# A nanobody against a PerC family transcriptional regulator

The target is a PerC family transcriptional regulator from Pectobacteriaceae.

Target sequence: MIIDEIKLAETLEKKHLWRRAARQWLVVFDQLVDAESRHRAAMRRQICLRRSTSQSVCYSGLNEHHLHAEGWHQ

Starting nanobody, numbered sequentially along the chain: QVQLQESGGGLVQAGGSLRLSCAASGNISSFNTMGWYRQAPGKEREFVASITSDGQTFYADSVKGRFTISRDNAKNTVYLQMNSLKPEDTAVYYCAVPSEEVRGFFPGYNYWGQGTQVTVSS

Predicted structure:
């Protein structure tokens, strides 16, 4: 059960479906008990949410930051 | 290439307090999760605490209520305030930053510091 939920979250990441992956990592997080596992699910969710926001920024705000590439990879 | 430097370890009596610091440098971003692990002699390294970039915290049951993790994103520094210390807390404490480049849930690559010794005498 939990392994299937983890595999789904990883598949959604691989497909760059970041908002769906973030929701799926929350499903995983809610099933976990130990602190280390919960921290890992929370970290994956945060990464997915950030990448979803980067996709939006690329469409709406990229031009404001593209001039110098000064923080894009940092 | 992330470099982690721990400080603040030492010898303290049971019931005392210590504050650990870990400064991160190199190719690190402000959204990295940062955390602490510890390893007592002859034991496996165990999770202690972690904090996400947006401030969500996680604690092992053995330290909950006694330890507090915090971070200063401007300095890429994580802190571990350790109160009500017990001899069982004696260990080398390691700062850790999980690698975001490795996909997957199971332990990805972590960047580790060299460790700082905490010794709690009875």
């Amino acid at each position: 059960m939990i392994i299937d939920e983890i595999k789904l979250a990883e598949t959604l990441e691989k497909k760059h479906l970041w908002r769906r992956a973030a929701r799926q990592w929350l499903v995983v997080f809610d099933q976990l008990v130990d602190a280390e596992s919960r921290h890992r699910a929370a970290m994956r969710r945060q990464i997915c949410l950030r990448r979803s926001t980067s996709q939006s920024v690329c469409y709406s705000g990229l031009n404001e930051h593209h001039l110098h590439a000064e923080g894009w990879h940092q | 290439q992330v470099q982690l430097q721990e400080s603040g370890g030492g010898l303290v009596q049971a019931g005392g307090s210590l504050r650990l610091s870990c400064a991160a440098s190199g190719n690190i971003s402000s959204f990295n999760t940062m955390g602490w692990y510890r390893q007592a002699p002859g034991k496996e390294r165990e999770f202690v605490a972690s904090i996400t970039s947006d401030g969500q915290t996680f604690y092992a049951d053995s330290v909950k209520g006694r330890f507090t993790i915090s971070r200063d994103n401007a300095k890429n520094t994580v802190y571990l305030q350790m109160n009500s210390l017990k001899p069982e807390d004696t260990a080398v404490y390691y700062c850790a930053v999980p690698s975001e480049e490795v996909r997957g849930f199971f332990p990805g690559y972590n960047y580790w510091g060299q460790g700082t010794q905490v010794t709690v005498s009875s």

All structures and binding changes here are computed predictions, not measurements.

## CDR3 and the neighbouring loops

Round 1 puts serine in place of the binder's Asp54, valine in place of Pro98 and aspartate in place of Phe105. The predicted verdict is strongly detrimental. In the baseline, here the starting design, Phe105 nestles among the target's Ile6, Trp25, Leu32, Ser37, Arg40 and Ala41, while Pro98 rests on the target's Met43 and Asp54 grazes its Gln46. The variant cannot be placed reliably, but a small charged group in the largely nonpolar Phe105 pocket is a likely cause.

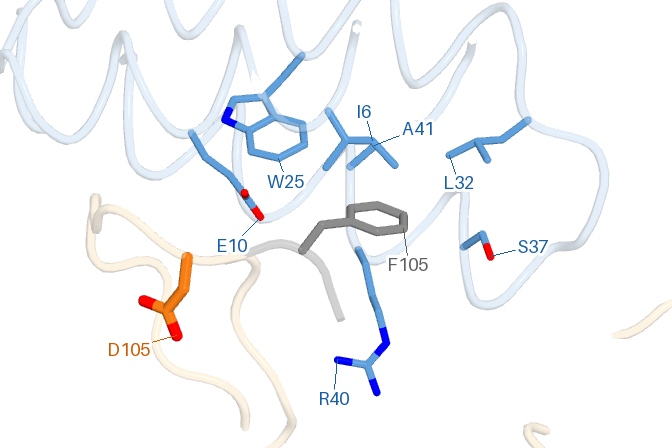
Aspartate in place of Phe105, overlaid on the earlier pose near the target's Ile6, Trp25 and Leu32, with the old side chain gray, the new one orange and target residues blue. The close-ups each come from a single predicted structure, whose polar contacts are dashed; the text goes by what most predictions agree on, which may be fewer bonds.

In round 2, the binder bearing glutamate in place of Ser53, glycine in place of Tyr59 and threonine in place of Glu100 is predicted to stick less well than the baseline. Ser53 hydrogen-bonds to the target's Gln46, Tyr59 skims its Ala35, and Glu100 lies against its Ile47. Threonine may be too short to take over from Glu100, though the new pose is too uncertain to tell.

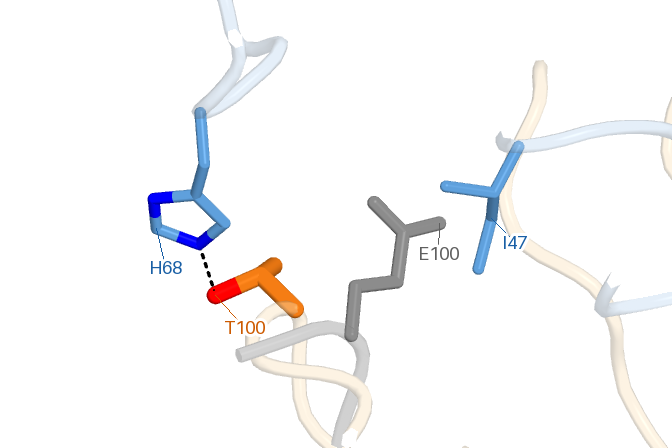
Threonine in place of Glu100, with the target's Ile47 and His68.

Round 3 tries arginine in place of Ser29 and isoleucine in place of Thr33, and predicted binding comes out about the same. Binder position 29 makes no lasting contact either way. Ile33 keeps threonine's contact with the target's Met43 and adds its His39. The pose shifts, however: the binder's Phe31 leaves the target's Arg50, and Phe105 trades contact with the target's Ser37 for a backbone hydrogen bond to Arg40. Gains and losses may cancel, and the baseline stays.

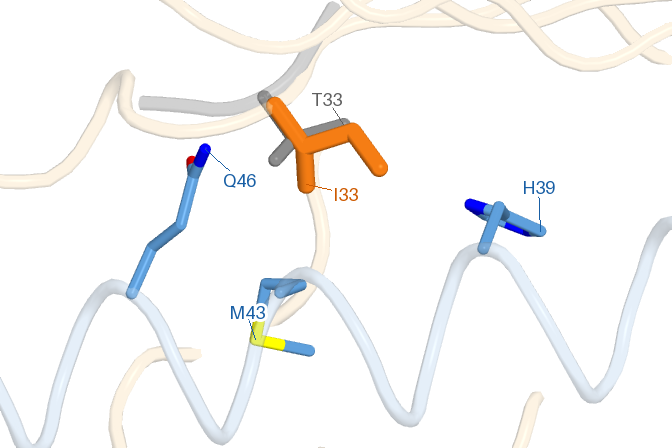
Isoleucine in place of Thr33, with the target's His39, Met43 and Gln46.

Round 4 sets asparagine in place of Ser29, glutamine in place of Ser50 and tyrosine in place of Glu100 against the baseline, which holds a large predicted advantage. Ser29 has no steady partner, but Ser50 sits against the target's His39 and hydrogen-bonds to it. Glutamine could crowd that spot, and tyrosine removes an acid near the target's arginines. With no dependable pose, both ideas are tentative.

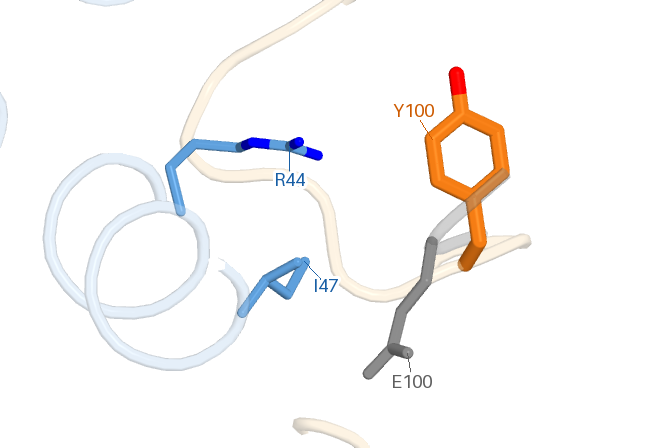
Tyrosine in place of Glu100, overlaid on the earlier pose beside the target's Arg44 and Ile47.

## CDR2 along the target's His39 helix

Once round 5 installs leucine in place of Thr52, asparagine in place of Val102 and proline in place of Gly108, the binder is expected to grip far more tightly. Thr52 only brushes the target's Gln46, whereas leucine settles against both that residue and Ala42, plausibly burying more nonpolar surface. Asn102 retains the backbone hydrogen bond to the target's Arg44. Pro108 has no steady contact but might stiffen CDR3. No edit can be credited alone, and all three enter the baseline.

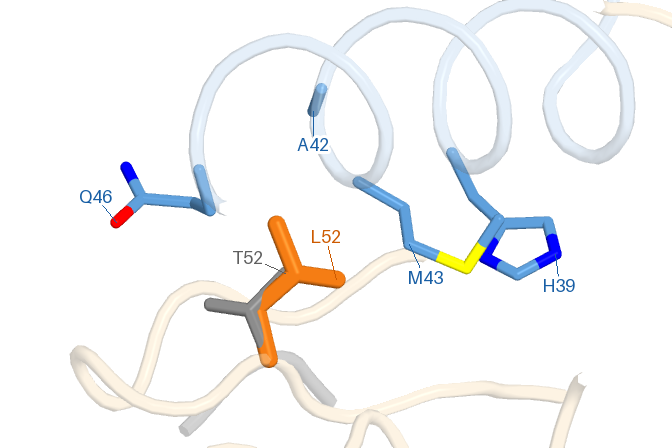
Leucine in place of Thr52, with the target's His39, Ala42, Met43 and Gln46.

Round 6 brings isoleucine in place of Ser50, tryptophan in place of Ser53 and serine in place of Phe105, and the model judges the set severely detrimental to binding. No trustworthy pose emerges. Serine presumably leaves the Phe105 pocket mostly empty, and isoleucine cannot reproduce the side-chain hydrogen bonding of Ser50 next to the target's His39. Ser53 has little to lose, being only marginally in contact with the target's Gln46 in this baseline.

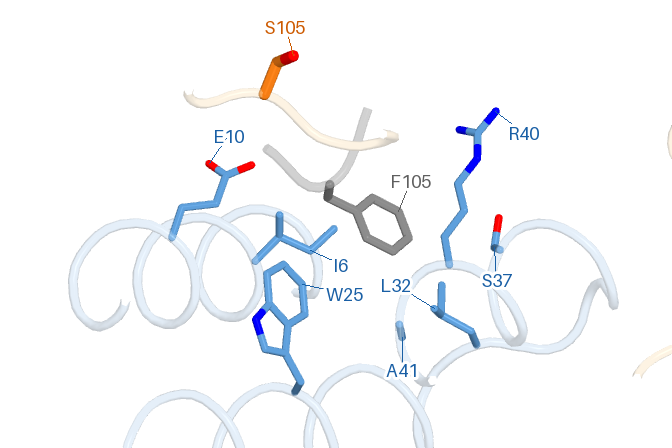
Serine in place of Phe105, overlaid on the earlier pose among the target's Ile6, Trp25, Leu32 and Arg40.

The round 7 binder, with asparagine in place of Ser50 and aspartate in place of Ser53, is predicted to hold on more weakly than the baseline. Locally the edits look reasonable: Asn50 still hydrogen-bonds to the target's His39, and Asp53 gains a hydrogen bond to its Gln46 and a salt bridge to its Arg50. But the binder's Phe31 and Glu100 both lose that arginine, and Phe47 loses the histidine. The new contacts may simply displace existing ones.

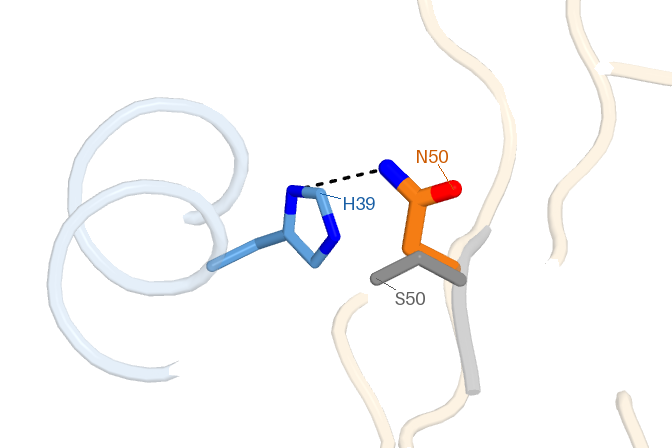
Asparagine in place of Ser50, with the target's His39.

With glycine in place of Phe31, aspartate in place of Phe58 and leucine in place of Glu100, round 8 gives much weaker predicted binding. Phe31 leans on the target's Arg50, Glu100 forms a salt bridge with it, and Phe58 covers the target's Phe29, Arg38, His39 and Ala42. The variant's placement is uncertain, but losing both rings and the charge probably strips away too much.

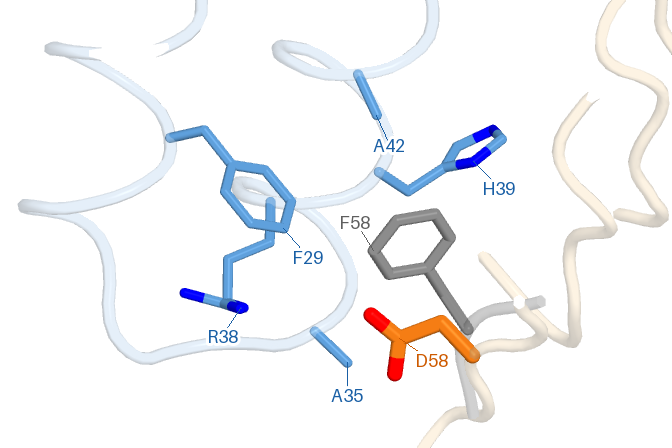
Aspartate in place of Phe58, with the target's Phe29, Arg38, His39 and Ala42.

## CDR1 and the polar edge of CDR3

Round 9 compares serine in place of Thr33, asparagine in place of Asp54 and threonine in place of Arg103 with the baseline, and the predicted advantage goes to the variant. Ser33 stays on the target's Met43 and adds a hydrogen bond to its His39, while the binder's Ser50 loses its own. Asn54 keeps a hydrogen bond to the target's Gln46 and now packs against it too. Thr103 makes only faint contacts, but removes a positive charge near the target's Arg51, which may relieve repulsion. All three edits carry forward.

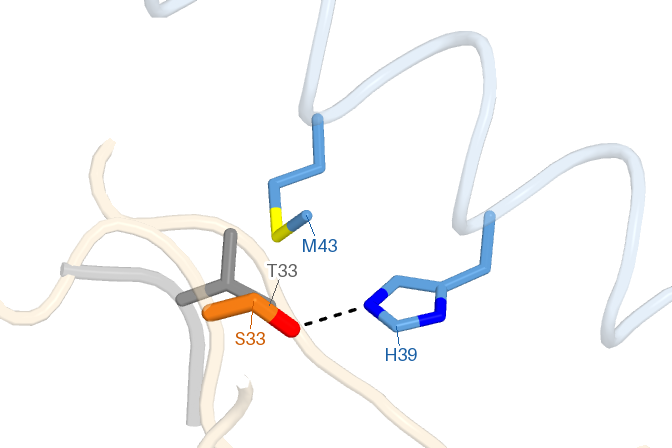
Serine in place of Thr33, with the target's His39 and Met43.

When round 10 puts lysine in place of Asn32, lysine in place of Tyr59 and valine in place of Pro108, the modelled grip becomes far looser. Asn32 hydrogen-bonds to the target's Gln46 and touches its Ile47. Lys32 does neither, perhaps because the target's nearby Arg50 repels it. The other edits change little in the contacts: Lys59 still skims the target's Ala35, and Val108 rests on its Arg40 as Pro108 now does.

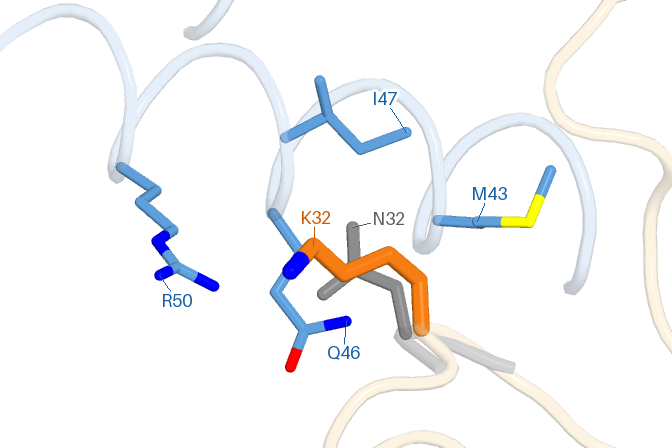
Lysine in place of Asn32, with the target's Gln46, Ile47 and Arg50.

Round 11 has glutamate in place of Asn32 and aspartate in place of Gly104, and the computed verdict is beneficial. Glu32 stretches along the target's Met43, Gln46 and Ile47 and forms a salt bridge with its Arg50. Asp104 preserves glycine's backbone hydrogen bond to the target's Arg40 and pairs with its Lys14, despite lying near the like-charged Glu10. These pairings seem to outweigh the hydrogen bonds that the binder's Ser53 and Asn54 lose to the target's Gln46. Both edits join the baseline.

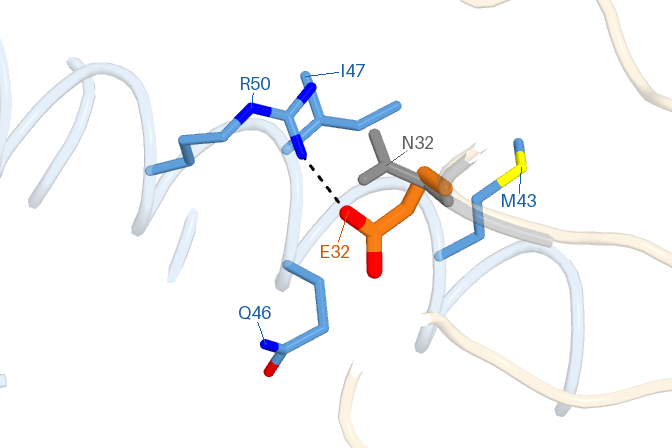
Glutamate in place of Asn32, with the target's Met43, Gln46, Ile47 and Arg50.

In round 12, a binder carrying asparagine in place of Pro98, lysine in place of Asp104 and leucine in place of Phe105 is expected to stick far worse than the baseline. Asn98 still meets the target's Met43. Lys104 loses both the target's Lys14 and Arg40, and Leu105 abandons the pocket to touch only Lys14. The binder's Glu100 and Asn102 also lose their backbone bonds to the target's Arg44. Charge reversal and the missing ring may together dislodge CDR3.

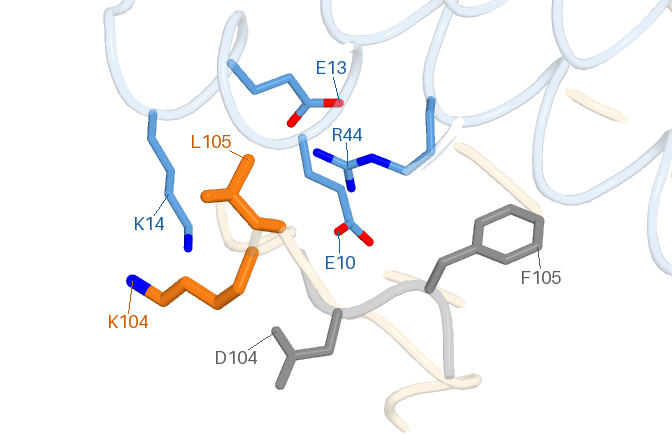
Leucine in place of Phe105 and lysine in place of Asp104, with the old binder overlaid on the new pose near the target's Glu10, Glu13, Lys14 and Arg44.

Round 13 introduces tyrosine in place of Glu32, tyrosine in place of Ser33 and tryptophan in place of Phe106, and predicted binding drops sharply. Tyr33 keeps serine's contacts, but Tyr32 has no stable partner, so the salt bridge to the target's Arg50 disappears, as does the hydrogen bond from the binder's Ser30. Trp106 touches the target's Ser37 where phenylalanine touches Ile6. Losing the arginine is a plausible main cost.

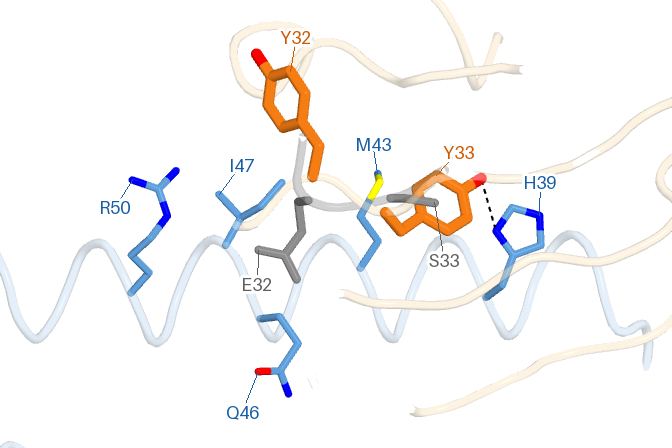
Tyrosine in place of both Glu32 and Ser33, with the target's His39, Met43, Ile47 and Arg50.

## The binder's surface around Ser50 and Phe58

Round 14 pits aspartate in place of Ser50, leucine in place of Phe58 and lysine in place of Asp104 against the baseline, and the prediction heavily favors the baseline. The model finds no convincing pose. Aspartate adds charge where Ser50 lies against the target's His39, leucine offers a smaller surface than the Phe58 ring, and lysine would face the target's Lys14 with a like charge. Any of these could contribute.

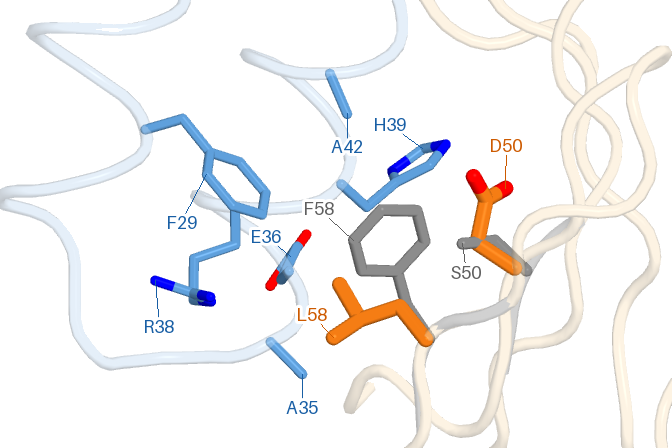
Leucine in place of Phe58 and aspartate in place of Ser50, overlaid on the earlier pose near the target's Phe29, Glu36, His39 and Ala42.

After round 15 places asparagine in place of Phe58 and valine in place of Tyr59, the binder is predicted to hold much more loosely. Val59 grazes the target's Ala35 just as tyrosine does. Asn58 hydrogen-bonds to the target's His39, as does the binder's Ser50 again, but the ring's contacts with the target's Phe29, Arg38 and Ala42 vanish. This suggests that extra hydrogen bonds cannot replace broad aromatic packing here.

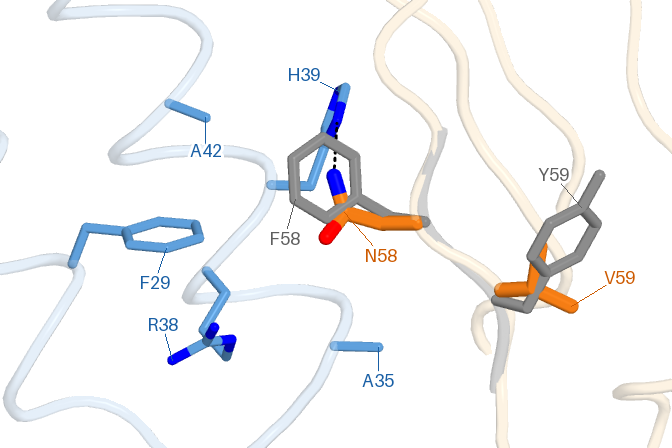
Asparagine in place of Phe58 and valine in place of Tyr59, with the target's Phe29, Arg38, His39 and Ala42.

Round 16 uses glutamine in place of each of Ser50, Asn54 and Glu100, with a markedly detrimental predicted effect. Asn54 now hardly reaches the target's Gln46, but Glu100 lies on its Ile47 and forms a salt bridge with its Arg50, which neutral glutamine cannot do. The longer side chain at binder position 50 may also crowd the target's His39. The variant has no reliable pose to separate these explanations.

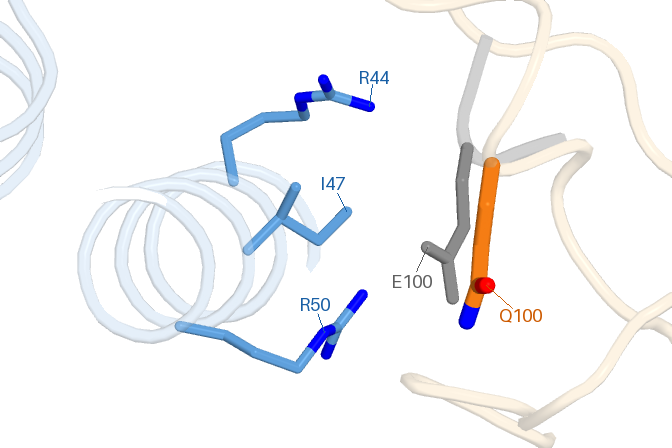
Glutamine in place of Glu100, overlaid on the earlier pose beside the target's Arg44, Ile47 and Arg50.

## The whole interface

The best design comes from round 11. It has a confidently modelled interface and is predicted to bind far better than the start. Its changed residues are Glu32, Ser33, Leu52, Asn54, Asn102, Thr103, Asp104 and Pro108.

Final sequence: QVQLQESGGGLVQAGGSLRLSCAASGNISSFESMGWYRQAPGKEREFVASILSNGQTFYADSVKGRFTISRDNAKNTVYLQMNSLKPEDTAVYYCAVPSEENTDFFPPYNYWGQGTQVTVSS

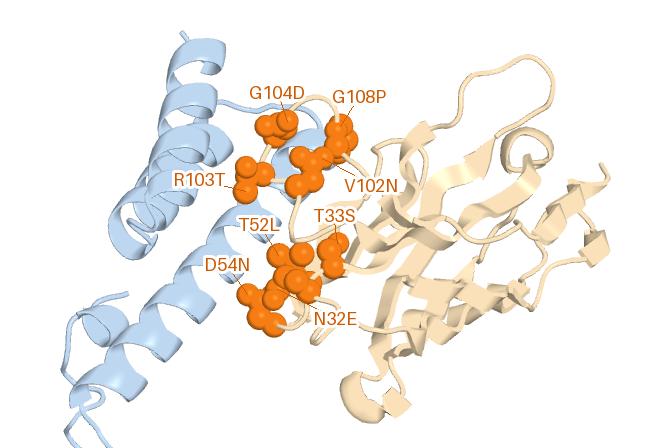
The final complex, with the target pale blue, the binder pale orange and side chains that differ from the start as orange spheres.

Because the edits come in groups, preferences at single positions are inferences. The predictions favor two aromatic anchors on the binder: Phe105 in the pocket around the target's Ile6, Trp25 and Leu32, and Phe58 over its Phe29, Arg38, His39 and Ala42. Every variant replacing either ring fares far worse, even with leucine.

Along the target's His39 helix, the predictions favor small polar residues at binder positions 33 and 50, although isoleucine appears tolerated at 33, and a nonpolar Leu52 against the target's Ala42 and Met43. The framework's Tyr37 and Phe47, never edited, cover the target's Ala35 and Glu36.

They also favor acids facing the target's basic residues: the binder's Glu32 and Glu100 at Arg50, and Asp104 at Lys14. The changes to avoid are lysine at binder positions 32 or 104, loss of the charge at 100, larger side chains at 50, and new polar contacts that come at the expense of established packing or salt bridges.